# Reading the interface between a minibinder and a helix-turn-helix protein

The binder covers a largely helical surface on its target, a helix-turn-helix protein from Saccharothrix, where nonpolar side chains lie among polar and charged ones. Every structure and binding outcome described here is computed, and none has been measured.

Target sequence: MNPQPTLQARLLGHELRRIREASGLTVAEVAAHTGQSPSDVQRLEDGVTDAPEPEPTLWCRWDTTATSVINVLCRLADHIDIYAPLGIHPAHEHLDPDRCTAYVLTGTTIDRTDVTIRHITHVAHPGADRPLTRFTLPNGPAVVLYPYLHGAQFTEEPAHLTSAYTLFELLSDTATPVDER

Starting binder sequence: MRSEIIKMLVDYVKLLKSLKDDPNSPILKRVFIFAMALLQYVRKNGDDDDDDDEELIEEIKSLLKEEDDD

The predicted pose of the binder on its target:
Amino acid sequence: MNPQPTLQARLLGHELRRIREASGLTVAEVAAHTGQSPSDVQRLEDGVTDAPEPEPTLWCRWDTTATSVINVLCRLADHIDIYAPLGIHPAHEHLDPDRCTAYVLTGTTIDRTDVTIRHITHVAHPGADRPLTRFTLPNGPAVVLYPYLHGAQFTEEPAHLTSAYTLFELLSDTATPVDER
Amino acid sequence: MRSEIIKMLVDYVKLLKSLKDDPNSPILKRVFIFAMALLQYVRKNGDDDDDDDEELIEEIKSLLKEEDDD
Repeated sequence: MNPQPTLQARLLGHELRRIREASGLTVAEVAAHTGQSPSDVQRLEDGVTDAPEPEPTLWCRWDTTATSVINVLCRLADHIDIYAPLGIHPAHEHLDPDRCTAYVLTGTTIDRTDVTIRHITHVAHPGADRPLTRFTLPNGPAVVLYPYLHGAQFTEEPAHLTSAYTLFELLSDTATPVDER
Repeated sequence: MRSEIIKMLVDYVKLLKSLKDDPNSPILKRVFIFAMALLQYVRKNGDDDDDDDEELIEEIKSLLKEEDDD
């Protein structure tokens, strides 16, 4: 039975792993350099903490961290669903058309090639007046991002995940078929 | 490659500093030790053009100094 890592610890741990692997170092080599056991290094990279705290929500300001967290989540995710009826938020700096789908209103011009665009004509969902992004992660809960004026909220709260799932199923079912030009 | 890894370390330390809520968190202290070891390893194995690297390294040192136990 593994303790549930916090979103913060998981983001930091995953980025540590990415840097170690890019450096060509094994867990054992880092452990030797840091004076930690190899299992302690592994736990850090997995985001496992001794604190028994479930903090499923992270709030970040645009002028400090929010864009960085988006970029980390974009690197982690298997798939990214973006509901952006009036255009994709510029904090999505780096996307990938093989993993990223954005749902936009018909008539909205998107001048990006790093994301798959699907057009929608109407969304009859109570929360559909606000944009959001869902990051589907390979080894943990999905993360939902809500952009606001001052910053962004990132959450793993089950109710938010369920609502986002329902929304993106509706969007996928009602969007125009992928272009057959 | 060395410059790219130093830039990743700078970005990581900025993320770490921005996400901490508790400066006494045991996980943040362990993460600092790991980041410091990686920085030392990268510096030991790097020998290329270092103007941008030196500025990035000073940024890391400044950020890590603020997070060191007072």

The 70-residue binder meets the target mainly through its first two helices. Each variant is made from, and compared with, the best design so far, called the parent.

## The two contact helices

Binder Lys14, in helix 1, has no steady contact with the target. What does the conservative swap K14R do?

Result: Computed binding goes down, and the variant has no reliable bound position. Both side chains are positive, and the contacts offer no explanation. The parent stays.

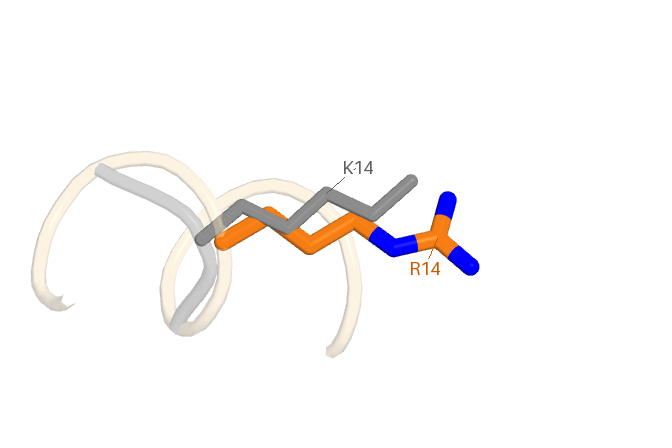
K14R, with no target residue near enough to draw; in close-ups the old side chain is gray, the new one orange and target residues blue. The close-ups each come from a single predicted structure, whose polar contacts are dashed; the discussion ignores those that don't recur across predictions.

Binder Met8 in helix 1 rests on target Arg18, Ile19 and Ala22, while Phe34 in helix 2 covers target Leu16, Val30 and Val41. How do M8Y and F34V fare together?

Result: The pair is predicted to diminish binding and is dropped. No dependable complex emerges. Valine may underfill the nonpolar patch, or tyrosine may fit less easily than flexible methionine, but the effects cannot be separated.

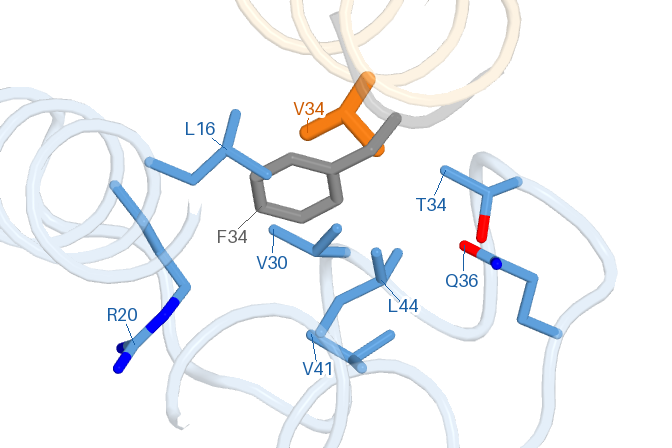
F34V, overlaid on the parent's pose, with target Leu16, Val30, Val41 and Leu44.

Binder Ile27 in helix 2 grazes target Ala9, Leu44, Val48 and Thr49, and Tyr41 lies against target Leu25 and His33. What happens when I27Y and Y41H accompany K14R?

Result: Computed binding goes up, and all three swaps enter the parent. Tyr27 settles against target Ala9, Leu44 and Thr49, His41 keeps target Leu25, and Arg14 just reaches target Thr65. Helix 2 also gains contacts with target Arg20 and Glu45. The ring at position 27 may fill space that isoleucine leaves open, though this variant isolates no single swap.

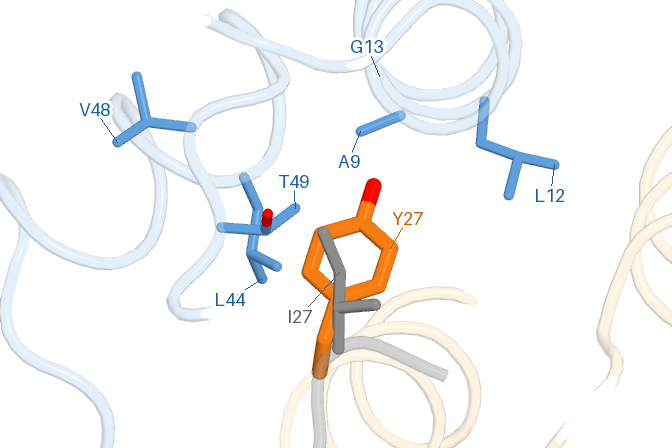
I27Y among target Ala9, Leu12, Leu44, Val48 and Thr49.

## The loop after helix 1

Binder Leu19 sits against target Gln8, Leu12 and Leu58. How does its isomer fare in L19I?

Result: The swap is predicted to diminish binding, leaving the binder's placement uncertain, so leucine stays. Isoleucine branches closer to the backbone, which may suit this loop's shape less well.

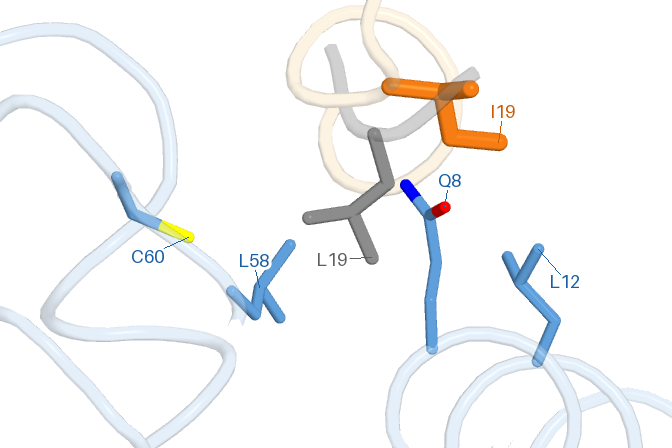
L19I beside target Gln8, Leu12, Leu58 and Cys60.

What if the same leucine gives way to an aromatic ring, in L19F?

Result: Computed binding is essentially unchanged, and the parent keeps leucine. Phe19 meets the same target residues, suggesting that the site has room for a ring but gains little from it here.

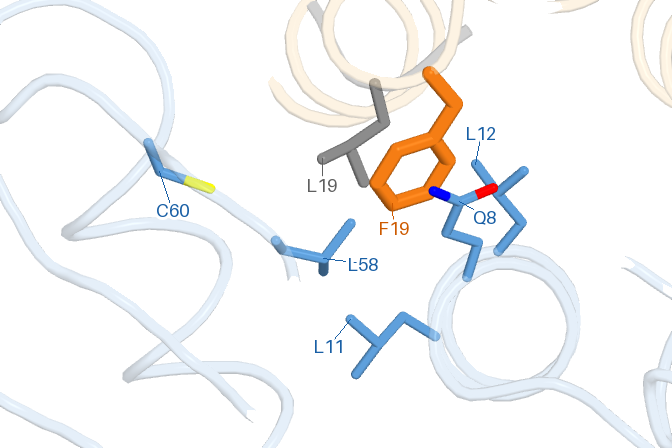
L19F beside target Gln8, Leu11, Leu12, Leu58 and Cys60.

## Along helix 2

Binder Ala35 makes no lasting target contact. What comes of enlarging it with A35I?

Result: This swap is predicted to boost binding and is carried forward. Ile35 only brushes target Leu16, which hardly explains the gain. The larger nonpolar side chain may fill a gap or steady the binder's own fold.

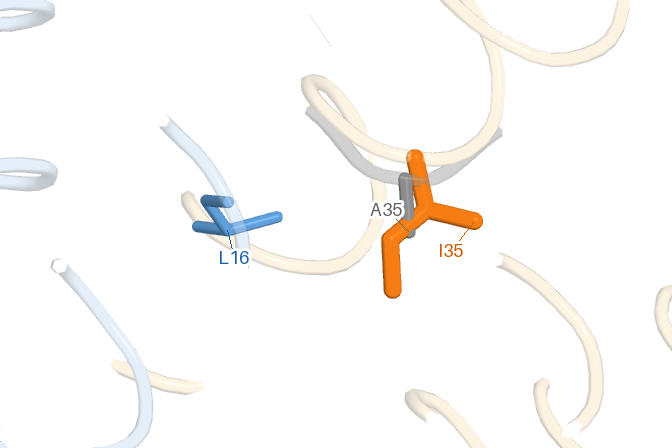
A35I next to target Leu16.

Binder His41 leans on target Leu25. What does restoring the original tyrosine, H41Y, do?

Result: Computed binding goes down sharply, with no trustworthy placement of the binder, and histidine remains. The smaller ring may fit this edge better. Since the starting design accommodates tyrosine, the preference may depend on the other swaps now present.

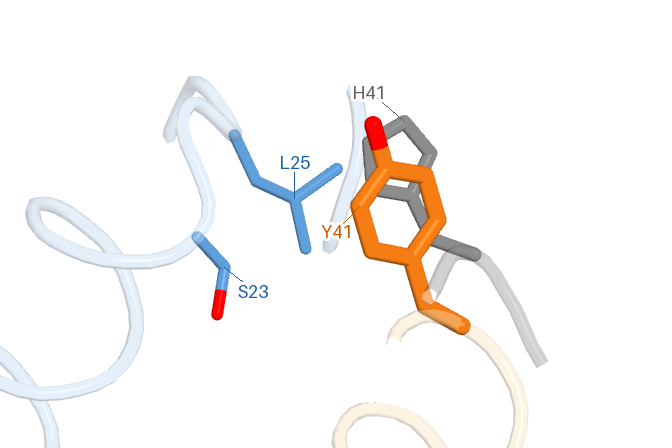
H41Y near target Ser23 and Leu25.

## The central patch and its borders

In helix 1, binder Tyr12 covers target Leu12, Glu15, Leu16 and Ile19 and hydrogen-bonds to the backbone of target Leu12. Binder Phe34 now contacts target Leu16, Arg20, Val30, Val41, Leu44 and Glu45. What follows from Y12A with F34Y?

Result: Computed binding goes up, making this variant the parent. Tyr34 retains most of the ring's packing and adds a hydrogen bond to target Glu45. Ala12 only skims its old partners, while binder Met8 leaves target Ala22 and picks up Glu15 and Arg75. The new hydroxyl may help, and less bulk at position 12 may let helix 1 resettle, but neither swap is tested alone.

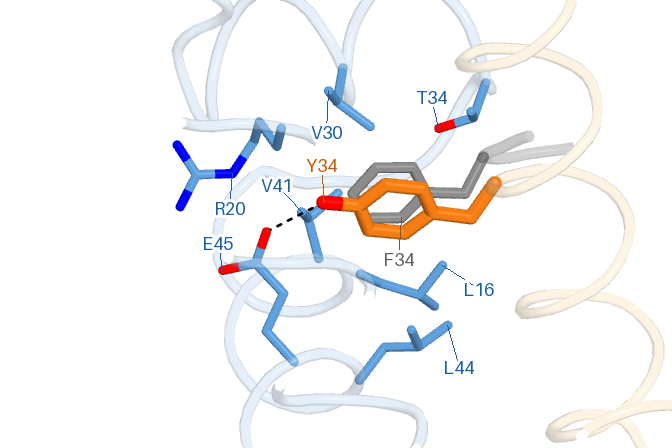
F34Y among target Leu16, Arg20, Val30, Val41, Leu44 and Glu45.

Binder Asp11 in helix 1 forms a salt bridge with target Arg75 and a hydrogen bond with Ser68, close to the target's similarly negative Glu15. Binder Ala37 in helix 2 lightly touches target His33 and Thr34. How do D11Y and A37K fare?

Result: They are predicted to diminish binding greatly and are discarded. No convincing bound arrangement remains. Tyrosine removes a possible repulsion but cannot form the salt bridge, and lysine may be too long or too charged for its site. Either could be responsible.

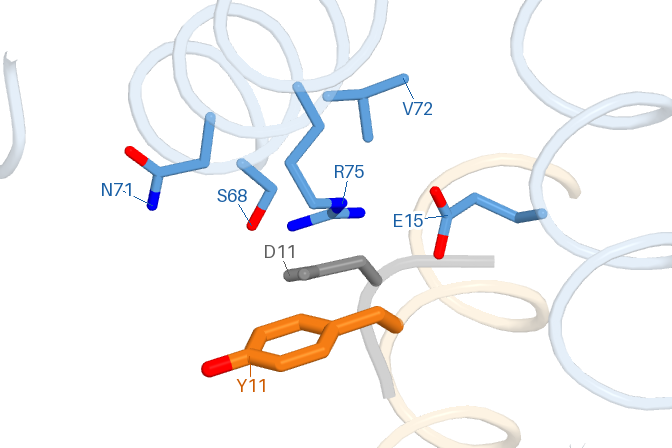
D11Y with target Glu15, Ser68, Asn71, Val72 and Arg75.

In this parent, the binder's loop residue Leu19 rests only on target Gln8, and Arg30 in helix 2 lies against target Gln36. What does L19F do alongside R30K?

Result: The combination is predicted to boost binding, and both swaps are kept. Phe19 spans target Gln8, Ala9 and Leu12. Lys30 contacts target Gln36 and Leu44, with a backbone hydrogen bond to Gln36. The earlier neutral outcome of L19F might point to lysine, but the parent has changed, and the ring may now restore packing that leucine has lost.

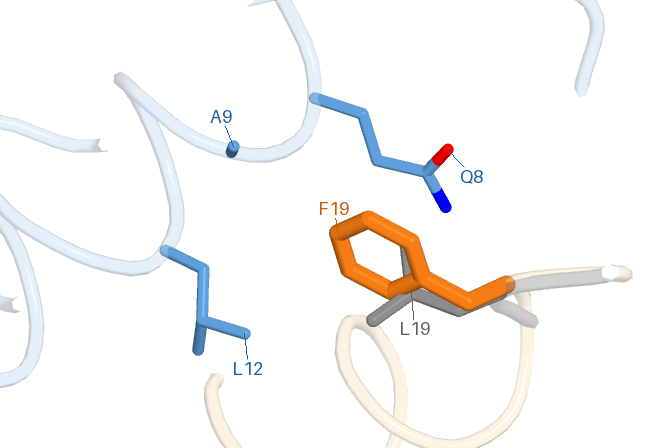
L19F with target Gln8, Ala9 and Leu12.

Binder Ala12 is in faint contact with target Leu12, Glu15, Leu16 and Ile19, as is the binder's loop residue Ser25 with target Asp50. What is the effect of A12V plus S25K?

Result: Computed binding goes down, so neither is retained. Val12 presses on target Leu12, Glu15 and Ile19, but Lys25 finds no steady partner despite the nearby acid. Binder Leu15, Pro26 and Ile35 lose their respective contacts with target Val69, Asp50 and Leu16. Valine may push neighboring surfaces apart, or lysine may disturb the loop.

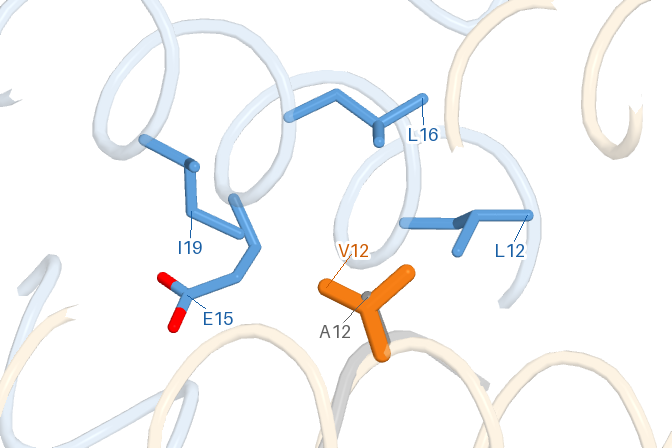
A12V facing target Leu12, Glu15, Leu16 and Ile19.

Binder Met8 contacts target Glu15, Arg18, Ile19 and Arg75, and Leu15, further along helix 1, contacts target Leu12 and Val69. Where do M8E and L15I lead?

Result: Computed binding holds about level, and the parent stands. Glu8 forms salt bridges with target Arg18 and Arg75 but lies near the target's negative Glu15. Ile15 keeps leucine's partners and adds target Val72 and a backbone hydrogen bond to target Gln8. Repulsion and the cost of stripping water from a charge may offset these additions.

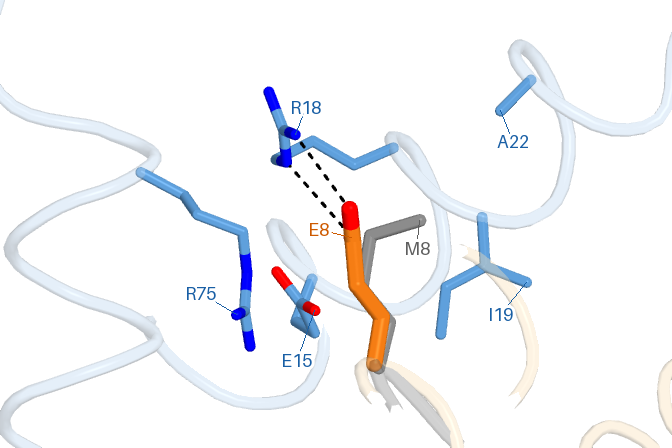
M8E among target Glu15, Arg18, Ile19, Ala22 and Arg75.

## The rim of the interface

Binder Ile5 in helix 1 meets target Ala22, and Ile33 in helix 2 meets target Thr34. How does a variant with I5F and I33Q compare?

Result: It is predicted to diminish binding and is set aside. Both positions keep their partners, and Gln33 hydrogen-bonds to target Gln36. Further polar links form to target Asp40 and Arg20, but binder Pro26 and Tyr34 lose packing against target Asp50 and Leu44, respectively. Polar bonds compete with water and may not repay that loss.

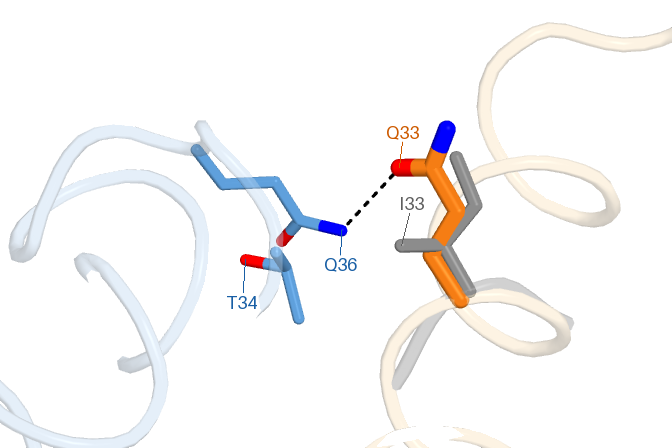
I33Q beside target Thr34 and Gln36.

Binder Leu16 in helix 1 grazes target Leu12, Ala37 grazes target His33 and Thr34, and the binder's Asp52 in helix 3 has no steady target contact. What do L16A, A37V and D52E do together?

Result: Computed binding scarcely moves, and the swaps are not adopted. Ala16 and Val37 sit more firmly against those same partners, while Glu52 stays unengaged. Losses elsewhere, including binder Lys30's backbone hydrogen bond to target Gln36, may cancel the closer packing.

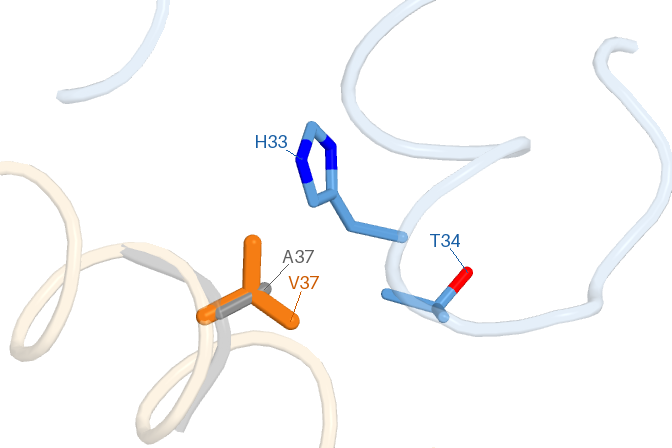
A37V beside target His33 and Thr34.

Binder Ser18, at the end of helix 1, hydrogen-bonds to target Gln8 and touches Thr65. Binder Tyr27 covers target Leu44, Val48 and Thr49, with a backbone hydrogen bond to Asp50. What happens with S18Q and Y27Q?

Result: Computed binding goes down, and the parent is retained. Gln18 keeps the backbone hydrogen bond to target Gln8 and the Thr65 contact but loses serine's side-chain bond. Gln27 holds only target Thr49. Losing the ring's broad nonpolar contact is a plausible cause, although either swap could contribute.

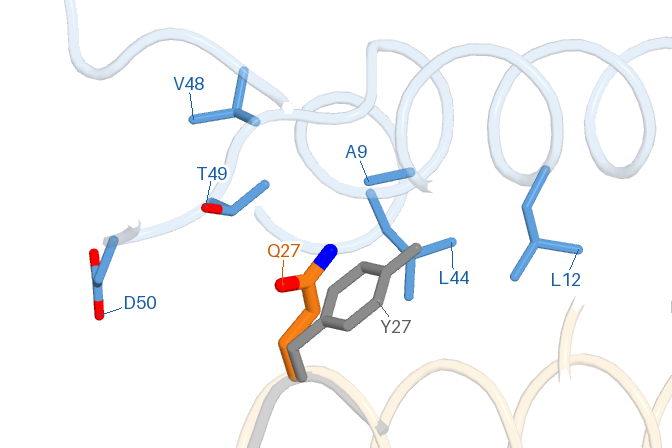
Y27Q among target Ala9, Leu12, Leu44, Val48, Thr49 and Asp50.

## The whole interface

The best design carries Y12A, K14R, L19F, I27Y, R30K, F34Y, A35I and Y41H. Its computed binding is far above that of the starting design, and its interface is predicted with confidence.

Final binder sequence: MRSEIIKMLVDAVRLLKSFKDDPNSPYLKKVFIYIMALLQHVRKNGDDDDDDDEELIEEIKSLLKEEDDD

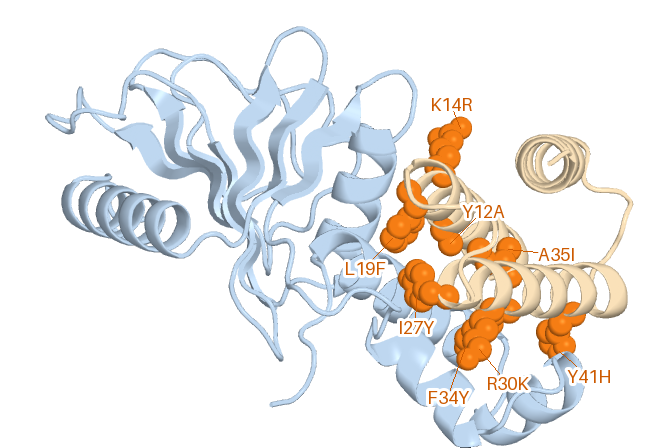
The final complex, with the target pale blue, the binder pale orange and side chains that differ from the start as orange spheres.

The predictions favor broad nonpolar coverage of target Leu12, Leu16, Ile19 and Leu44. On the binder, this comes from aromatic rings at positions 19, 27 and 34, supported by Met8, Leu9, Leu15, Val31, Ile35 and Leu38. Polar links accompany the packing: binder Tyr34 to target Glu45, binder Asp11 to target Ser68 and Arg75, and binder Ser18 to target Gln8.

Single swaps give the clearest predicted preferences: isoleucine over alanine at binder position 35, histidine over tyrosine at 41, and leucine over isoleucine at 19. Combined swaps suggest, less firmly, keeping position 12 small, position 11 acidic and lysine at 30, while avoiding lysine at 37 or the loss of the rings at 27 and 34. The predictions also do not reward extra salt bridges or hydrogen bonds when established packing is lost along the way.